The binder covered a largely helical surface of a GntR family transcriptional regulator from Streptomycetaceae, where aliphatic and aromatic side chains lay among charged ones. All structures were computed, and changes in binding were judged from those predictions rather than from laboratory experiments.

Target sequence: MTYGAEENRPLYQQVVDDIQEQIASGRLGPDDKVPSAKVISATYGIANMTAQRALRELQNLGITYGQAGRGSFVRPEAALRLASNARTITNDADYRAVMAEFKQGADKVNASLNEALATGDVTRIIDARTAVEHYWNTSAPQVRELARYTQRVQQAGRNVEDIYTTDS

Starting binder, 76 residues: MDDDLDDAEEKIEEIIDLIEPDIQRLVKRLDKIEKNGDSNKSDYKKILKDIQDFVEALVKIFEGIPDDDDDAEDDD

Predicted complex (target, then binder):
Amino acid sequence: MTYGAEENRPLYQQVVDDIQEQIASGRLGPDDKVPSAKVISATYGIANMTAQRALRELQNLGITYGQAGRGSFVRPEAALRLASNARTITNDADYRAVMAEFKQGADKVNASLNEALATGDVTRIIDARTAVEHYWNTSAPQVRELARYTQRVQQAGRNVEDIYTTDS
Amino acid sequence: MDDDLDDAEEKIEEIIDLIEPDIQRLVKRLDKIEKNGDSNKSDYKKILKDIQDFVEALVKIFEGIPDDDDDAEDDD
Repeated sequence: MTYGAEENRPLYQQVVDDIQEQIASGRLGPDDKVPSAKVISATYGIANMTAQRALRELQNLGITYGQAGRGSFVRPEAALRLASNARTITNDADYRAVMAEFKQGADKVNASLNEALATGDVTRIIDARTAVEHYWNTSAPQVRELARYTQRVQQAGRNVEDIYTTDS
Repeated sequence: MDDDLDDAEEKIEEIIDLIEPDIQRLVKRLDKIEKNGDSNKSDYKKILKDIQDFVEALVKIFEGIPDDDDDAEDDD
């Protein structure tokens, strides 16, 4: 009853938000099976195609994974990825801003890797593992948005380099 | 239009499949050292270098830096 009453969000987005909340609260835990499109359709009173759209969006956000013939499942790292919002990329300037942050994070991870490589110290290696795991889990949504935008650029007949050359 | 998500999903899964095995290998190797006292530290260096190379390759891909087609510098 309360979903979508005050906001004009698409129905599939309302379902996505609810499942995200279940994951964030732990009601859907790591590797738990996400409800099927039929179950979602019945539970939320929506068309099956809308439920399928919601499941696809959860996978695109990198918080679920699919197994052919077995359905969708919660990624073990989903809660961390949910805490790390991806910025939507709609133009070249958005892409460049996201890449600048992505590069900055990569530089910090590389600094940790370089310290571990230089010292061989177990403490530094554990620090590097932690930095890599955290960076990847917080950056995976960004990787997805970057990949989607590069695909749109290529479908429009442009190269990825053209994103950085605004005078053509 | 909405089906463009399927292609993006496939490319995203390819990128994840490239890095997650190396992260998992690193985690498993650290667990073995904590449990068994494994002393082969050169194994860590290769895993860390592989992860470093992968992170750098991702940045290059999304910046659109050319790979083999240009042959701009070959120090083999």

Binder helix 1 ran from target A147 past W136 to R129 and I125, while helix 2 returned along L117, L113, K103 and F102. Each variant was compared with the parent, meaning the best design up to that point. Substitutions always refer to the binder.

## Variant 1

Our calculations indicated that I16A+K49E+F62Y+E63D strongly disfavored complex formation. No reliable binding mode emerged. In the parent, I16 had rested on target W136, K49 on L117 and F62 among M99, F102, V143 and L146, while E63 paired with K103. Shortening I16 and adding a hydroxyl to F62 may both have disturbed nonpolar packing.

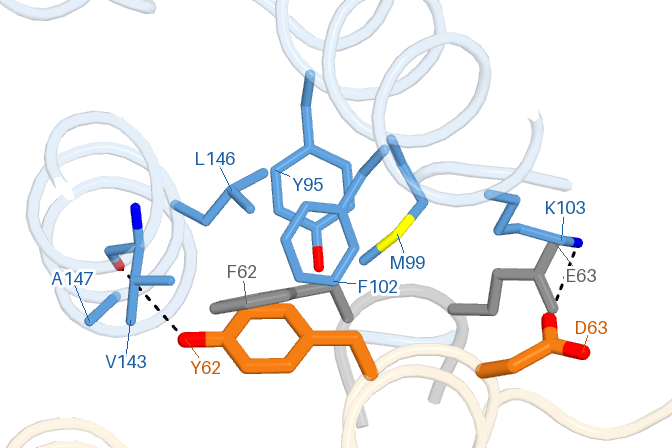
F62Y and E63D near target M99, F102 and K103, with old side chains in gray, new ones in orange and target residues in blue. Each close-up shows one of several predicted models, with close polar atoms joined by dashes; some don't hold up in repeat predictions, and the text doesn't count them.

## Variant 2

For L30I+V55R+L58I+E63L, the predicted verdict was a large loss. The binder could not be placed with confidence. V55R put a long, charged side chain where valine had met target A106, and E63L removed the charge that paired with K103. The isoleucines altered the shapes that had fitted target I125 and R129 (L30) and F102 and W136 (L58).

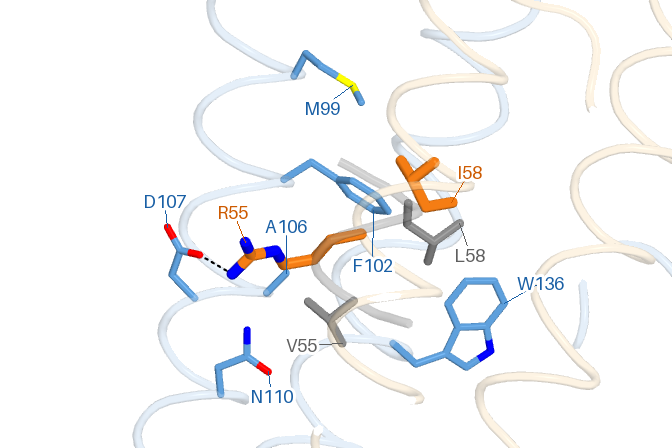
V55R and L58I near target F102, A106 and W136.

## Variant 3

E9R+F62A left the binder about as potent as the parent in the predictions. R9 gained a contact with target Q151. A62 gave up V143 and A147 but kept M99, F102, L146 and the backbone hydrogen bond to Y95, suggesting that the aromatic ring was dispensable. Elsewhere, some contacts with target W136 and M99 lapsed. The parent was retained.

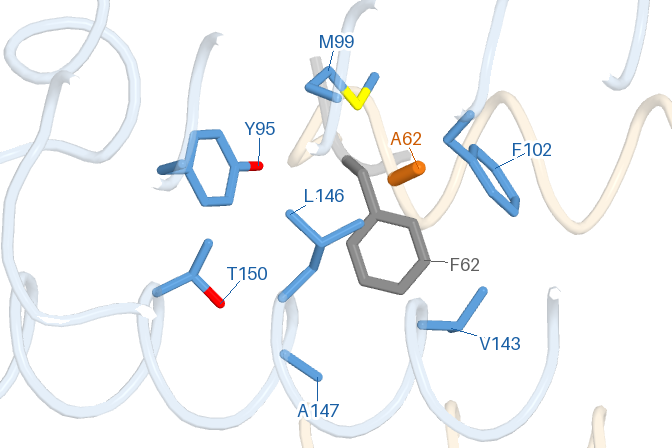
F62A among target Y95, M99, F102 and L146.

## Variant 4

Calculations indicated that L5F+D6N+A8L+I12M was roughly neutral toward complex formation. F5 newly reached target Q155 and formed a backbone hydrogen bond with Q151, and L8 lay against T150, Q151 and Q154. M12 kept the A147 contact, while N6 stayed unengaged. Extra contact with this polar edge apparently offered little, and none of the substitutions was kept.

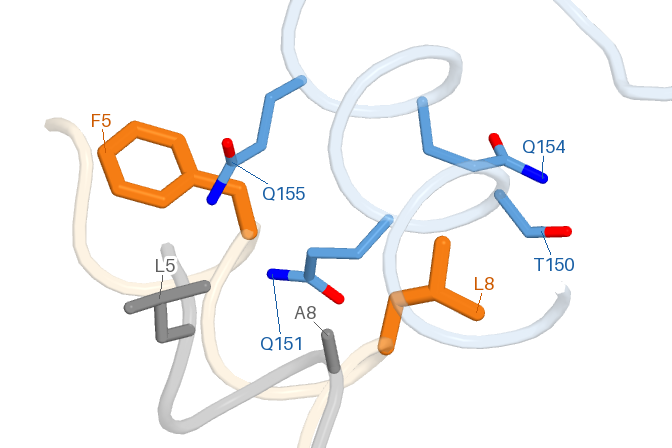
L5F and A8L beside target T150, Q151, Q154 and Q155, with the old binder superimposed on the new pose.

## Variant 5

Evaluation of L30H+K41Q+Q52Y+E56H returned a large predicted loss. The modelled complex was too uncertain to interpret. L30H placed a polar ring where leucine had covered target I125 and R129, and Q52Y replaced a hydrogen-bonding partner of N114. These seemed likelier causes than the changes at K41 and E56, which had only grazed the target.

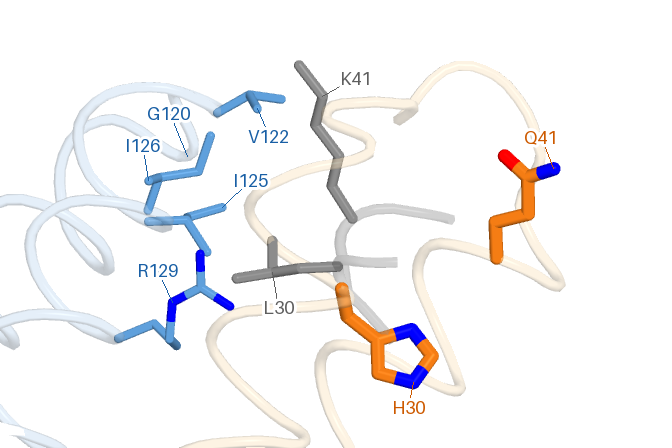
L30H and K41Q near target G120, I125 and R129, with the variant superimposed on the parent's pose.

## Variant 6

E20D+E34L rendered the binder more potent in the predictions. E34 had only brushed target I126, whereas L34 settled against I125, I126 and R129. Leucine plausibly suited the two isoleucines and the aliphatic stem of the arginine better than a carboxylate did. D20 lost the salt bridge to target R81 but kept its hydrogen bond and packing with W136. The two effects were not separated, and this variant became the parent.

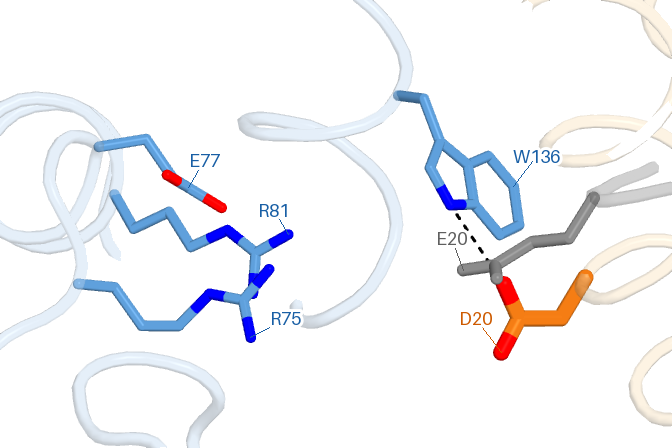
E20D near target R81 and W136.

## Variant 7

Our calculations indicated that I23Y+Y44M+Q52R+F62A favored complex formation. Y23 stayed on target W136, M44 on I125, and R52 kept the L113 contact and the hydrogen bond to N114. A62 lay against F102 and L146, its backbone now bonding to T150 instead of Y95. Binder E13 and I16 also engaged target R144, although D20 lost its hydrogen bond to W136. The smaller residue at 62 may have let the helices reseat, but F62A had brought no gain alongside E9R. All four substitutions were carried forward.

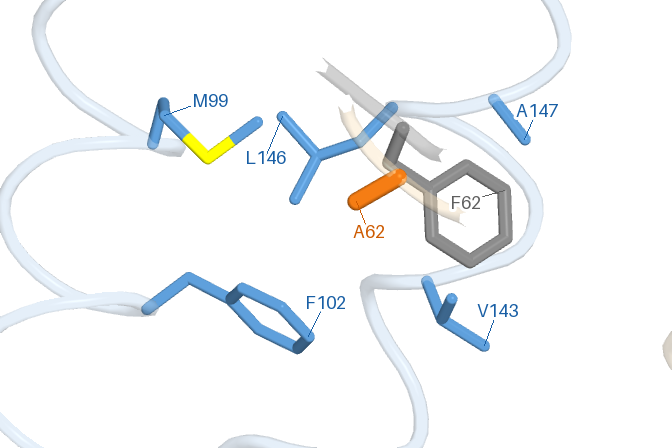
F62A near target M99, F102 and L146, with the old binder superimposed on the new pose.

## Variant 8

The computed verdict on D4K+L5R+M44K+G64Q was a large loss. No dependable pose was obtained. M44K brought a charge to the contact with target I125, and G64Q replaced a flexible loop residue whose backbone had bonded to Q154. D4 and L5 had contributed little direct contact.

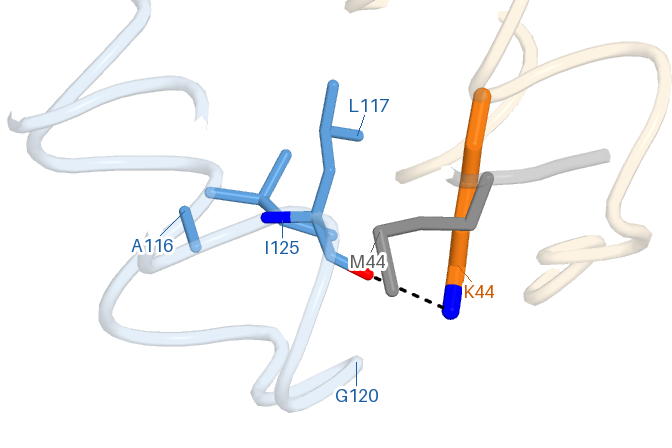
M44K near target A116, L117 and I125.

## Variant 9

E13D+D31W was predicted to make the binder much less potent. E13 had formed salt bridges with target R144 and R148, but the shorter D13 reached only R144. W31 lay against R129 in place of the salt bridge made by D31. New contacts from binder Y23 and V27 did not compensate, suggesting that charge pairing with these arginines mattered more than added packing.

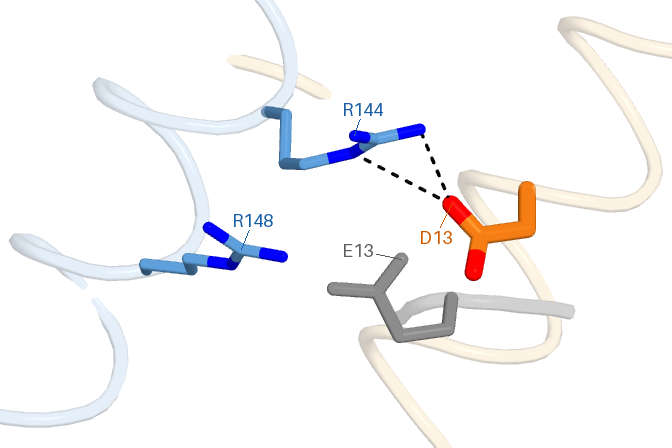
E13D beside target R144 and R148.

## Variant 10

Modelling indicated that E13K+D20N+D31G+V59P strongly disfavored complex formation. The binder's position was left unresolved. E13K reversed a charge facing target R144 and R148, D31G removed the partner of R129, and D20N neutralized a residue on W136. Proline at 59 could also have distorted helix 2 where it met F102 and K103.

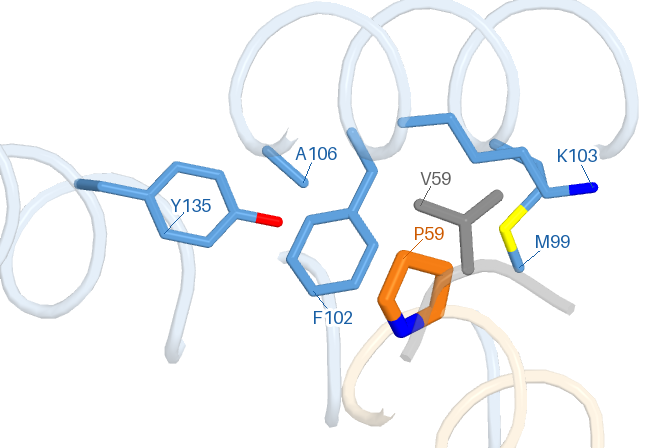
V59P near target F102, K103 and A106.

## Variant 11

I12Y+L48M+L58A+E63Y was assessed as a large predicted loss. It yielded no trustworthy complex. E63Y eliminated the salt bridge with target K103, and L58A shrank a side chain already in only loose contact with F102, Y135, A140 and V143. The other substitutions reshaped contacts with A147 and Q151 (I12) and with A116, L117 and I125 (L48).

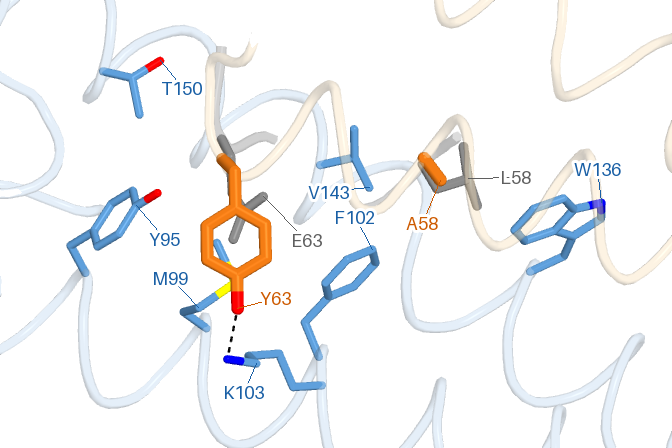
E63Y and L58A near target F102, K103 and V143.

## Variant 12

V27K+K28D+K45L+E63D rendered the binder far less potent in the calculations. V27 had rested on target R129, and K27 placed a positive charge close to that arginine, probably causing repulsion. L45 preserved the L117 contact, and D63 kept the K103 salt bridge while adding a hydrogen bond to Y164. Position 28 made no stable contact before or after.

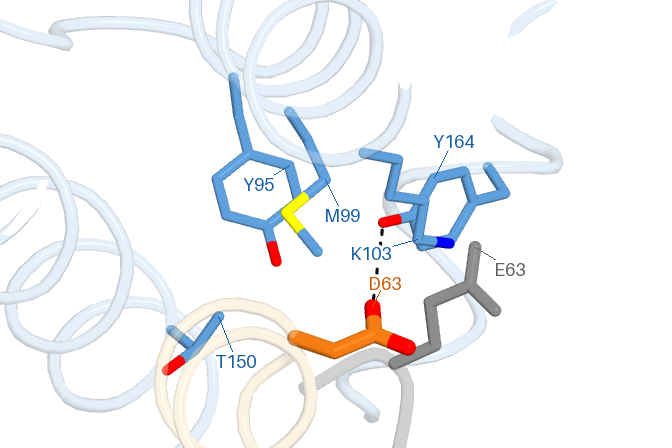
E63D near target M99, K103 and Y164.

## Variant 13

Our calculations indicated that K28D+L58M strongly disfavored complex formation. The contacts did not explain this: M58 made firmer contact than leucine had, reaching target F102 and W136, and other binder residues gained contacts too. D28 remained off the interface, but aspartate is a poor helix former and added charge to an already acidic binder, so an indirect cost was possible.

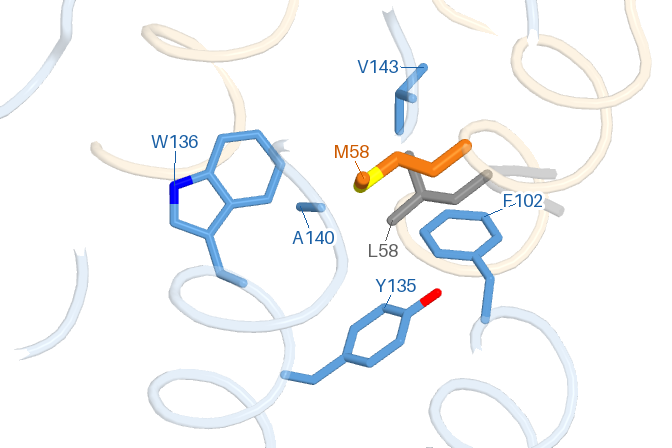
L58M among target F102, Y135, W136, A140 and V143.

## Variant 14

For G64Q+D67E, the predicted verdict was a large loss. Q64 lost the backbone hydrogen bond that glycine had made with target Q154, and the previously unengaged position 67 only skimmed that residue. Glycine may have permitted a backbone conformation at the end of helix 2 that glutamine adopted less readily, consistent with variant 8.

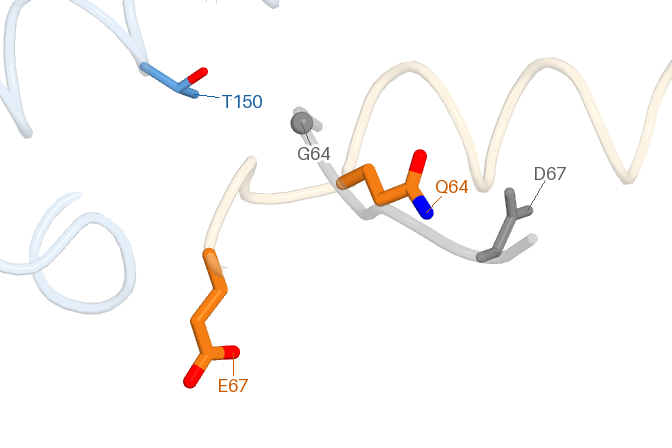
G64Q and D67E near target T150.

## Variant 15

Y23F+L48E+F54L+E63L was computed to leave the binder much less potent. No credible docking arrangement was found. L48E introduced a carboxylate against nonpolar target A116, L117 and I125, and E63L removed the pairing with K103. Y23F and F54L altered two aromatic neighbors of W136.

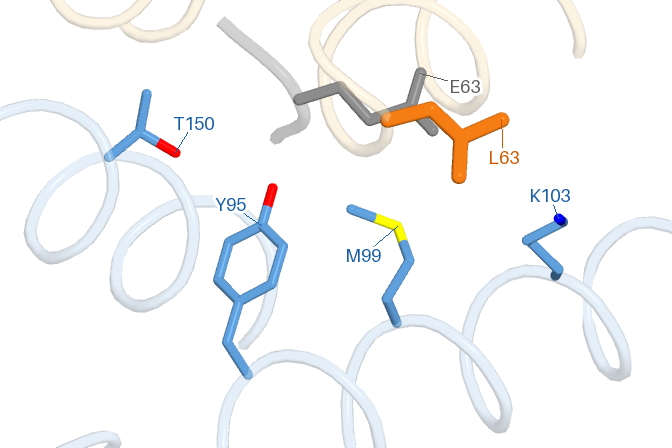
E63L near target M99 and K103.

## Variant 16

Calculations indicated that D31W+V55Q strongly disfavored complex formation. The pose was again uncertain. D31W removed the carboxylate facing target R129, as in variant 9, while V55Q put a longer, polar side chain against A106. Either could have been responsible.

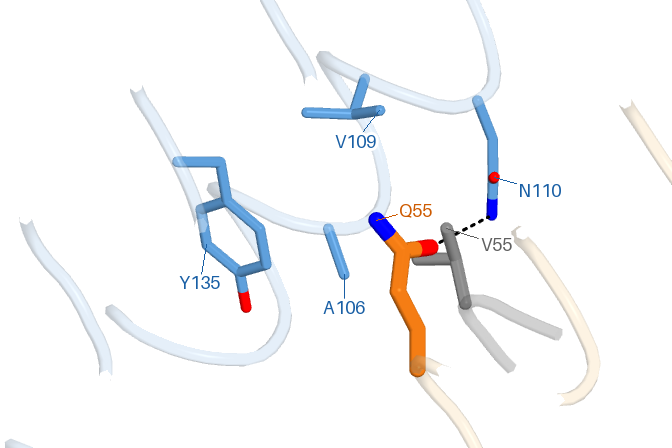
V55Q near target A106, V109, N110 and Y135.

## Variant 17

The predicted verdict on L34M+L58M was a gain. M34 spanned target I125, I126 and R129, where leucine in this parent had held only I125, and M58 turned loose contacts with A140 and V143 into close packing. Binder Y23 and V55 gained contacts, although the salt bridge from E13 to target R144 was lost. Flexible methionines may have filled both sites better. Because L58M had also appeared in the unfavorable variant 13, its value probably depended on the accompanying substitution. Both substitutions were kept.

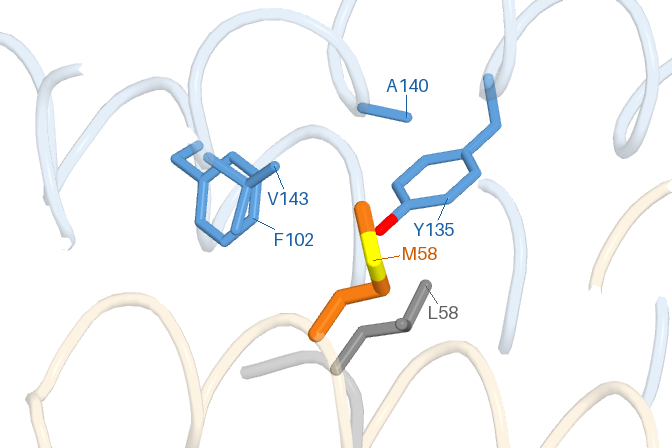
L58M near target F102, Y135, A140 and V143.

## Resulting design

Variant 17 was the best design overall, differing from the start by E20D+I23Y+E34M+Y44M+Q52R+L58M+F62A. Its predicted binding was far better than that of the starting binder, and its interface was modelled with confidence.

Final sequence: MDDDLDDAEEKIEEIIDLIDPDYQRLVKRLDKIMKNGDSNKSDMKKILKDIRDFVEAMVKIAEGIPDDDDDAEDDD

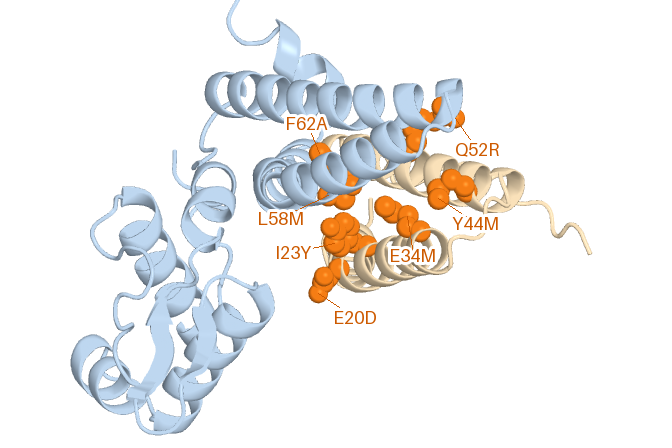
The final complex, with the target in pale blue, the binder in pale orange and side chains that differ from the start as orange spheres.

The predictions favored a continuous, largely nonpolar face across both helices. Binder I19, Y23 and F54 surrounded target W136, and L30, M34 and M44 covered the patch at I125, I126 and R129. Along helix 2, aliphatic L48, I51, V55, M58 and V59 followed the target from L117 to F102 and V143. Alanine sufficed at 62, where the backbone bonded to Y95 and T150.

Around this face, the predictions favored acidic residues at binder 31 and 63, opposite target R129 and K103, a hydrogen-bonding side chain at 52 for N114, and glycine at 64 beside Q154. Changes to avoid included positive charge near the target's arginines, charged or polar residues at binder 30, 44, 48 and 55, proline within helix 2, and possibly aspartate at 28. Because every substitution was tested in combination, these preferences remained inferences.